# Nanobody edits against a FecR protein domain-containing protein

Target, a FecR protein domain-containing protein: MGGVQQVLKAAALAVALAWSAAVGPAQADDRLIGTVKTAEGEVALVRGNATLAAAVGDDVQLHDRLRTGSDGSVGVTLNDGTLISLGPNSLFEFSEFEYAPQRGAFGFLGTIDGGTMLYSSGKVGKLAPDRTRIKTPISVIAVRGTRFAVGLPAAAGN

Starting nanobody, numbered sequentially along the chain: QLQLVESGGGLVQAGGSMRLSCAASRNIVNYEMGWHRQAPGKQRELVAKILVGIITYADSVKGRFTISRDNTKNTVYLQMNSLKVEDTAVYYCAAKRGLRGPTYWGQGTQVTVSS

Predicted structure:
């Protein structure tokens, strides 16, 4: 797909740009799924190639990863009321999240590669438990009940 | 407000080594800490940063510079080895927390590498 280098094709590109304008730049990069509610000790929010120290009030996007150090803990509330808490030495990714009640579309996949987490169900877990899962290095666990905990060996270093 | 004070800069011959220190006025455990530098006539650029054991280096310093932190002393270090004339710059310590939080900067320390 070559770049848009030719001005004479602007009319065709204008139609394509009008189609792309319906998506908008905010929707292309704005997969906001929740908010950091607590952050103690060393907590990194990893988004693509960027790494940031997490702070209360930070937005969480789909595919963000959270990494906690030996003194770290973090709590996130998702848009459907789901609570995710990580203890020390944890690495967790928000792999899938959909909460669209008007379309009946629900889903959650959290991937934990190490450390500890607590899950507390929100509307996605209550309305679509069969689409609410936690992936670990060795299995995919369907969420059962309103709360559960995962304990794994500490996440590998960096 | 977090205050950062750099020390350890000065004059060094090419091929030499130098260690910079950055003392913070408060606990830095919740911060991403880093070093930036600004050579005359150039924009400030990232040199190295560290958070939760995740370390990033500029390509130009990989293998020569090492960032580390001691949270018990609220101090961040930059060990600079195999220094080159092009490493000549004012070096700034930086701290940042949160997506929208401010970046705190030190006053800078001059590093001059002579041939």
């Amino acid at each position: 797909m070559g770049g848009v280098q030719q001005v004479l094709k602007a009319a065709a590109l204008a139609v394509a740009l009008a189609w792309s304008a319906a998506v908008g730049p905010a929707q292309a990069d704005d997969r906001l799924i929740g908010t950091v509610k607590t952050a103690e000790g060393e907590v990194a929010l990893v988004r693509g190639n960027a790494t940031l120290a997490a702070a209360v009030g930070d937005d969480v996007q789909l595919h963000d990863r959270l990494r906690t150090g030996s003194d770290g803990s973090v709590g996130v509330t998702l848009n459907d009321g789901t609570l995710i808490s990580l203890g020390p030495n944890s690495l967790f990714e928000f792999s899938e999240f959909e909460y669209a009640p008007q379309r009946g579309a629900f889903g959650f996949l959290g991937t934990i590669d190490g450390g500890t987490m607590l899950y507390s169900s929100g509307k996605v877990g209550k309305l679509a438990p069969d689409r609410t899962r936690i992936k670990t290095p060795i299995s995919v666990i369907a969420v059962r009940g309103t709360r559960f905990a995962v304990g794994l060996p500490a996440a590998a270093g960096n | 407000q977090l205050q950062l004070v750099e020390s350890g800069g000065g004059l060094v011959q090419a091929g030499g080594s130098m260690r910079l220190s950055c003392a913070a006025s408060r606990n830095i455990v919740n911060y991403e800490m880093g070093w930036h530098r600004q050579a005359p006539g150039k924009q400030r650029e990232l040199v190295a940063k560290i958070l939760v054991g995740i370390i990033t280096y500029a390509d130009s310093v990989k293998g020569r510079f090492t960032i580390s932190r001691d949270n018990t002393k609220n101090t961040v270090y930059l060990q600079m080895n195999s220094l080159k004339v092009e490493d000549t710059a004012v070096y700034y310590c930086a701290a940042k927390r949160g997506l929208r939080g401010p970046t705190y900067w030190g006053q800078g320390t001059q590093v001059t590498v002579s041939s």

All structures and binding effects here were predicted from computer models of the interface, not measured.

1. V52R in CDR2 was evaluated for its effect on binding, and the prediction was strongly unfavorable. In the starting design, V52 sat against target E42, V43, A44 and R67. With arginine there, the binder could not be placed reliably on the target. A long, charged side chain probably did not fit the space that valine occupied, even with the acidic target E42 nearby. The starting design remained the current lead.

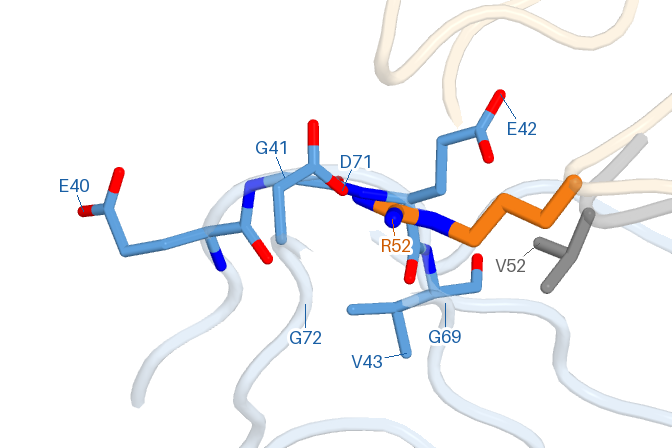
V52R laid onto the earlier pose near target E42, V43 and G69, with the old side chain gray, the new one orange and target residues blue. In every panel, a dashed line is a polar contact in that particular model; some don't hold up in repeat predictions, and the text doesn't count them.

2. The Y31N variant's affinity was estimated to be close to that of the current lead. Tyrosine and asparagine at this CDR1 position both only grazed target A53, so the ring apparently contributed little. Binder R97 gained hydrogen bonds to the backbone of target A39 and A54, but these brought no clear benefit, and the edit was not kept.

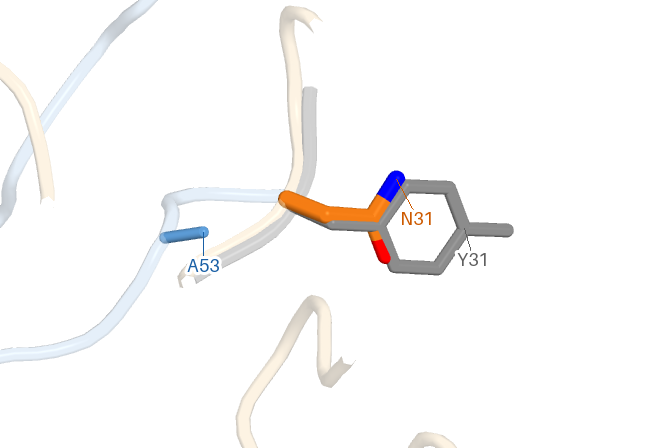
Y31N beside target A53.

3. Computationally, the binder carrying L99T bound unfavorably compared with the current lead. L99 in CDR3 lay against target L52, D58 and D59, and its backbone hydrogen-bonded to D58. Threonine kept that bond and the L52 contact and added a hydrogen bond to D58, but lost the packing against both aspartates. Binder R97 also gained a bond to the backbone of target A54. The new polar contacts seemingly could not replace leucine's larger nonpolar surface.

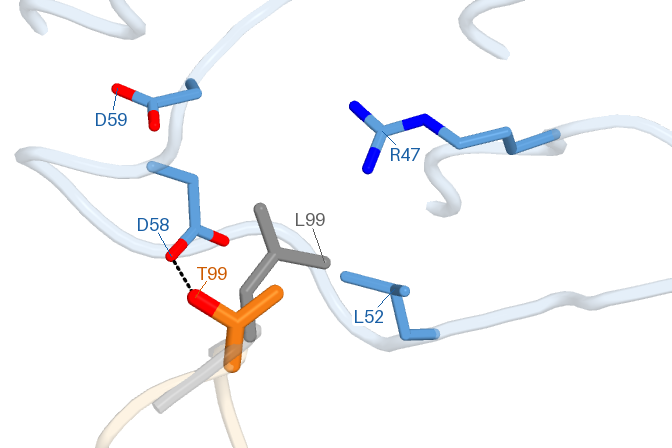
L99T with target R47, L52, D58 and D59.

4. The G98L variant looked like a far worse binder than the current lead in the model. G98 in CDR3 made a backbone-to-backbone hydrogen bond with A53, in a target strand, whereas the leucine variant had no dependable binding position. Glycine lacks a side chain and permits unusual backbone angles, and either property may have let the two chains come close enough to pair.

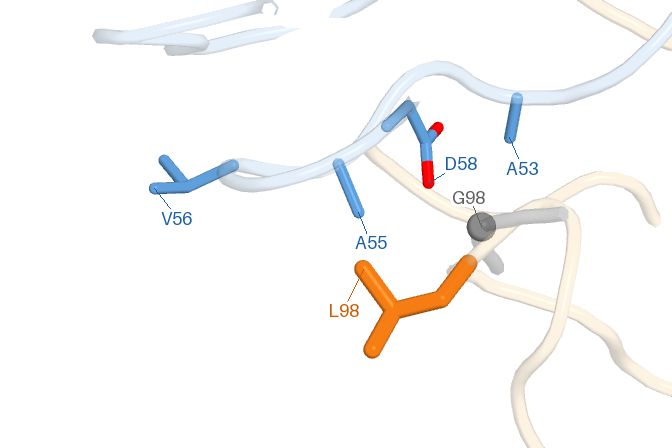
G98L superposed on the earlier pose, near target A53, A55, V56 and D58.

5. Bearing the E32L substitution, the binder was predicted to bind the target more strongly. Both residues at this CDR1 position made only marginal contact with target T51 and A53. Elsewhere, binder L51 lost its contact with target L52, and binder V52 its contact with target A44. The contacts did not explain the gain, although removing a negative charge near a target site with several acidic residues may have helped. The E32L variant became the current lead.

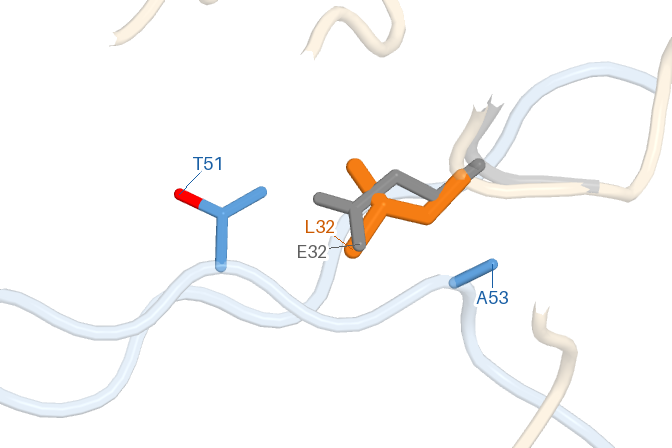
E32L beside target T51 and A53.

6. In this model, G98I appeared to leave the binder much worse at binding the target. Where glycine had paired with the backbone of target A53, isoleucine gave no trustworthy arrangement of the complex. As with leucine, a bulky side chain was likely incompatible with that close approach, and G98 stayed.

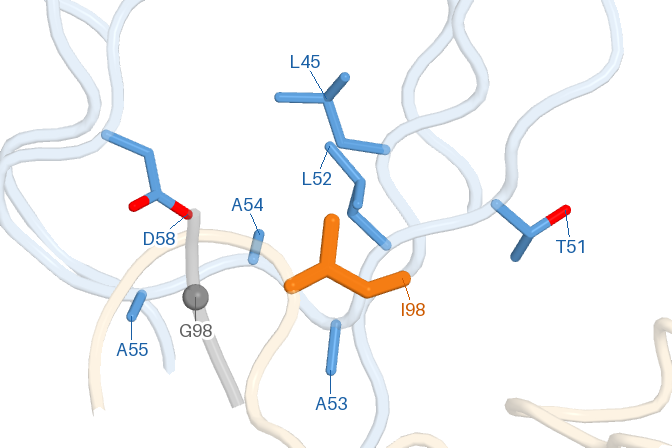
G98I laid onto the earlier pose, near target L52, A53, A54 and A55.

7. V52Y was assessed for its effect on binding, and the computed call was strongly unfavorable. Valine contacted target E42, V43 and R67, while tyrosine met E42, V43 and A44 with the binder in a shifted position. Binder L32, L51 and K96 gained contacts with target L52. However, binder V29 came away from target G41 and E42, and binder N30 lost its hydrogen bond to the G41 backbone. Making room for the ring apparently cost CDR1 its hold on that target loop.

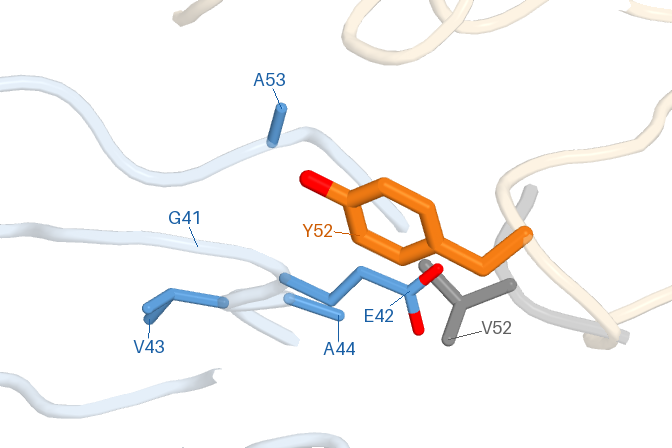
V52Y with target G41, E42, V43 and A44, the old binder laid onto the new pose.

8. The K49Y variant's estimated affinity was about that of the current lead. K49 in CDR2 only brushed target T51, whereas tyrosine rested against both T51 and target W19. The added contact brought no predicted advantage, and K49 was retained.

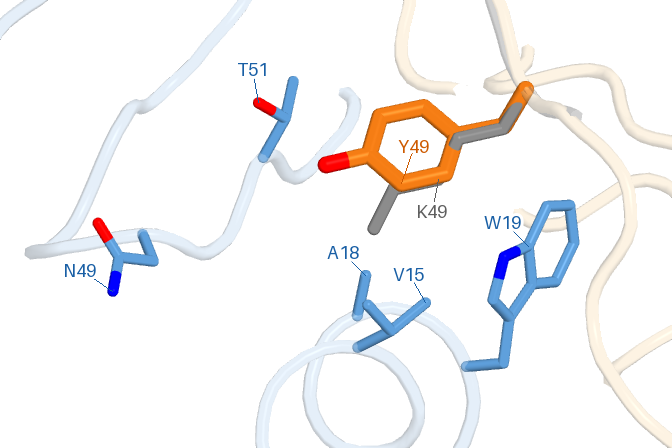
K49Y with target W19, N49 and T51, the old binder superposed on the new pose.

9. Computationally, the binder carrying V29A bound favorably compared with the current lead. V29 in CDR1 touched target G41 and E42, and alanine kept only the G41 contact. In exchange, binder L51 reached target E42, while binder V52 gained a hydrogen bond from its backbone to E42 and a contact with target A44. The smaller side chain may have let CDR2 settle more closely around the glutamate. The edit was carried forward, making V29A/E32L the current lead.

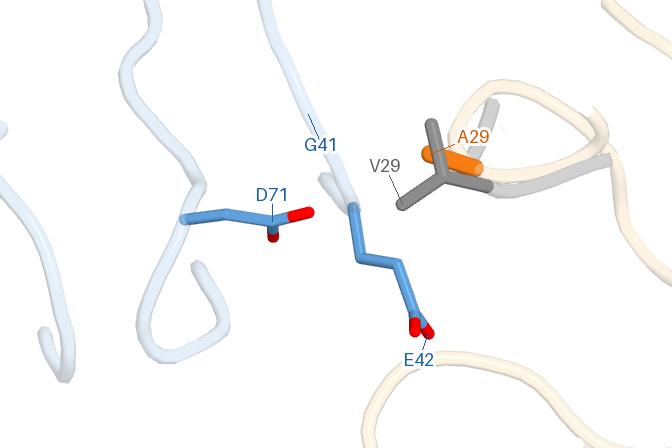
V29A beside target G41, E42 and D71.

10. The R97E variant looked, by prediction, like a worse binder than the current lead. R97 in CDR3 leaned on target A55, but glutamate only skimmed target A53 and A55. A new contact between binder I54 and target T51 did not compensate. One plausible cause was the negative charge introduced near a surface that already carried target D58 and D59. The edit was dropped.

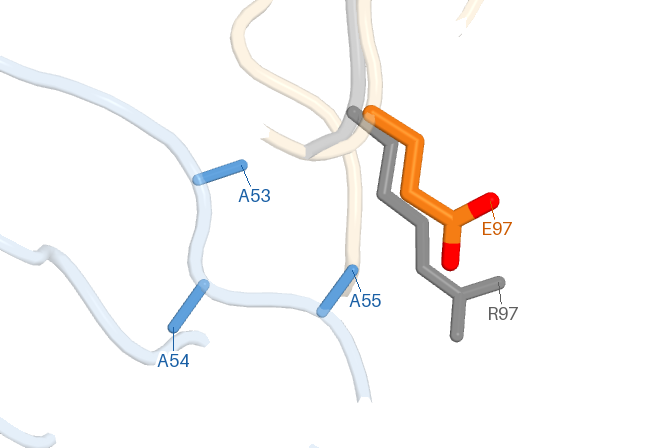
R97E beside target A53, A54 and A55.

11. With the V52A substitution, the binder was expected to bind the target more strongly. In the current lead, V52 was surrounded by target E42, V43, A44, R67 and T68. Alanine touched only E42 and R67 but kept the hydrogen bond from its backbone to E42, and the neighboring binder L51 gained a contact with target V43. Together with the arginine and tyrosine results, this suggested a space that was tight even for valine. V29A/E32L/V52A became the current lead.

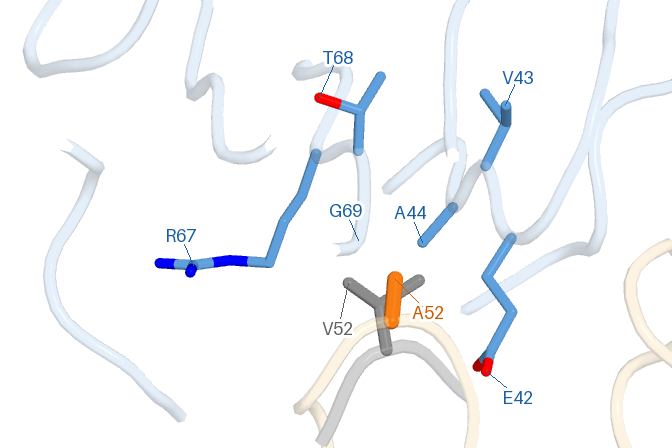
V52A among target E42, V43, A44, R67 and T68.

12. In this model, R97M appeared to leave the binder no better or worse at binding the target. By this stage R97 made only glancing contact with target A53 and A55, and methionine did the same. The positive charge thus seemed dispensable, which fit the idea that glutamate had been penalized for its negative charge. R97 was kept.

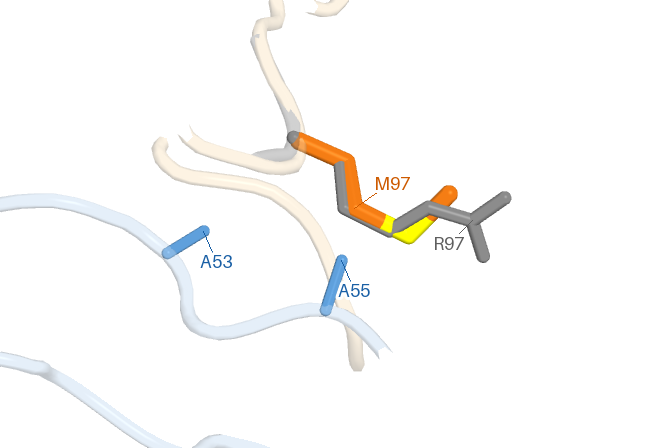
R97M near target A53 and A55, the old binder laid onto the new pose.

13. I55N was evaluated for its effect on binding, and the prediction was neutral. The backbone of I55 in CDR2 hydrogen-bonded to N158, the last residue of the target sequence, which the new asparagine scarcely reached. Chain ends are often mobile, so this bond may have been worth little. The current lead was unchanged.

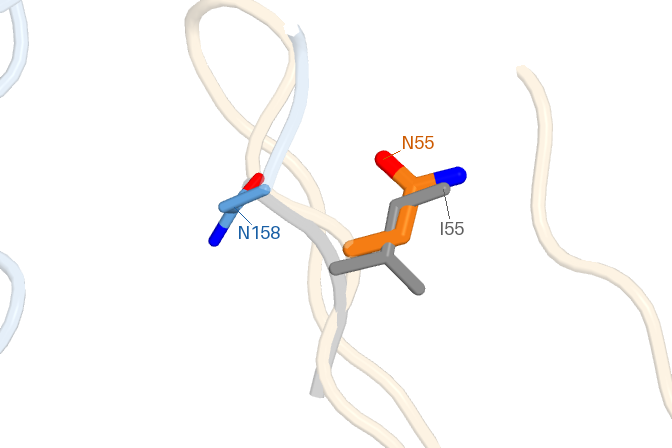
I55N beside target N158.

14. The A52Y variant's affinity was estimated to be far lower than that of the current lead. Tyrosine lay against target E42, V43 and A44 and hydrogen-bonded to the V43 backbone, but gave up alanine's bond to E42 and its contact with target R67. The binder shifted again: its A29 and N30 lost their hold on target G41, and its L51 left target E42 while picking up target T51 and L52. As in trial 7, the ring seemed to fit only by displacing the binder.

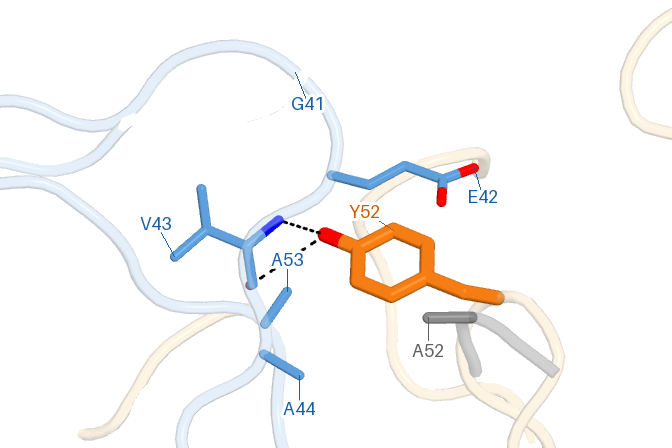
A52Y with target G41, E42, V43 and A44, the old binder superposed on the new pose.

15. Computationally, the binder carrying A52I bound very unfavorably compared with the current lead. Isoleucine touched target V43, T68 and G69 in addition to E42 and R67, but lacked the hydrogen bond that alanine's backbone made to E42. Binder L51 lost its packing against target E42 and V43, as did binder R69 against E42. The branched side chain apparently made its own contacts at the expense of more useful ones around it, and A52 stayed.

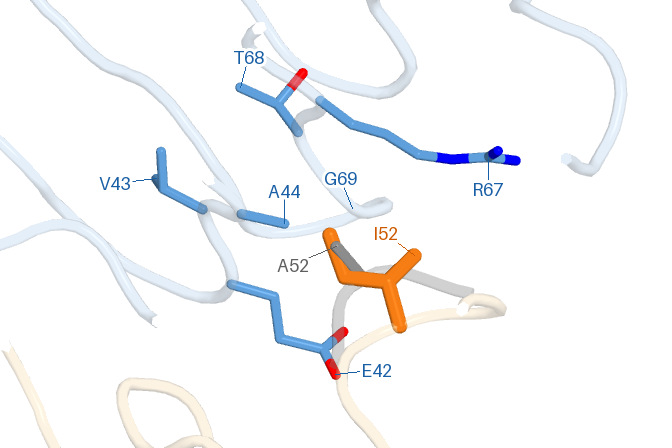
A52I among target E42, V43, R67, T68 and G69.

16. The modelled L99N variant looked like a worse binder than the current lead. Asparagine still met target L52, but lost leucine's packing against target D58 and D59 and the hydrogen bond from its backbone to D58. As with threonine, a smaller polar residue seemed unable to cover this patch, and L99 was retained.

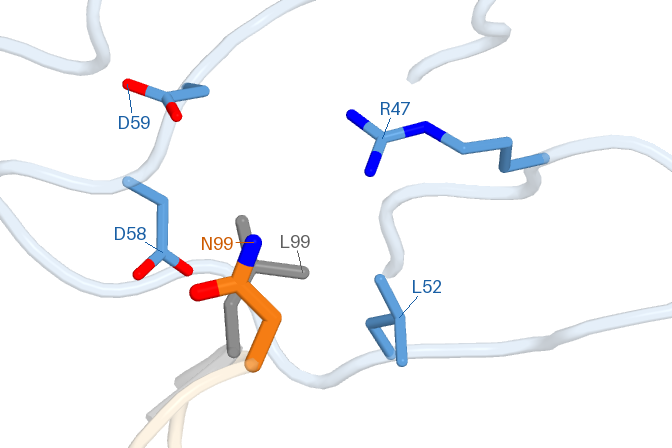
L99N with target R47, L52, D58 and D59.

17. Bearing the L51K substitution, the binder was predicted to bind the target much less strongly. L51 in CDR2 nestled against target E42, V43, A44 and A53, and the lysine variant could not be positioned with any certainty. Burying a charge against this mostly nonpolar patch probably cost more than any attraction to E42 could repay. The edit was not kept.

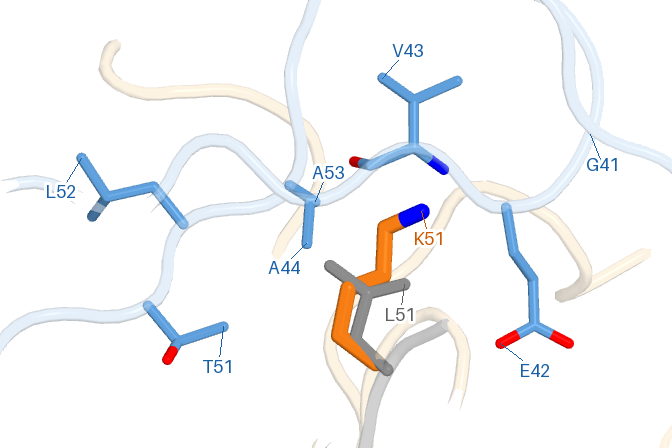
L51K laid onto the earlier pose, near target E42, V43, A44 and A53.

The best design overall was V29A/E32L/V52A. It was predicted to bind far better than the starting nanobody, and its interface was modelled with confidence.

Final sequence: QLQLVESGGGLVQAGGSMRLSCAASRNIANYLMGWHRQAPGKQRELVAKILAGIITYADSVKGRFTISRDNTKNTVYLQMNSLKVEDTAVYYCAAKRGLRGPTYWGQGTQVTVSS

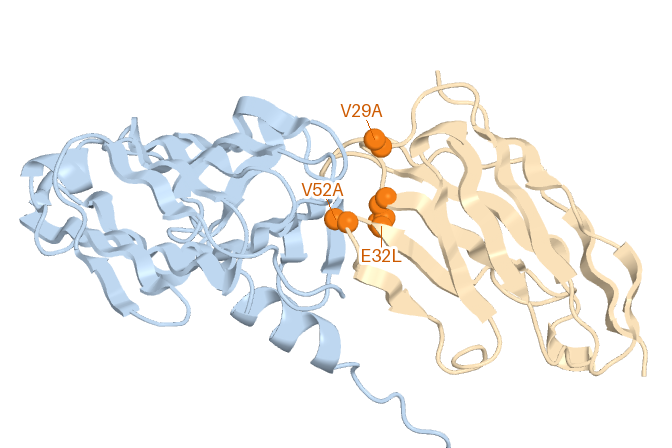
The whole final complex, with the target pale blue, the binder pale orange and the side chains of V29A/E32L/V52A as orange spheres.

The predictions favored a binder that fitted closely around target G41 to A44 and along target T51 to D59. In CDR2, that meant a nonpolar leucine rather than lysine at position 51 and a small residue at 52, where alanine was the best tried. In CDR1, they favored alanine over valine at 29 and, for less clear reasons, leucine over glutamate at 32. In CDR3, they favored glycine at 98, paired with the backbone of target A53, and leucine at 99, spanning target L52, D58 and D59.

Other contacts in the final model were never tested by an edit. Binder framework residues R69 and N71 held target E42 by a salt bridge and a hydrogen bond, respectively. Binder N30 bonded to the backbone of target G41, binder I54 lay against target T51 and R67, and binder R100 formed a salt bridge with target D59.

Binder positions 31, 49 and 55 tolerated the one edit tried at each, and 97 tolerated methionine. The predictions argued against bulk at 52 or 98, lysine at 51, small polar residues at 99 and glutamate at 97. On this target, they favored side chains that preserved the close fit of their neighbors over those that simply made more contacts of their own.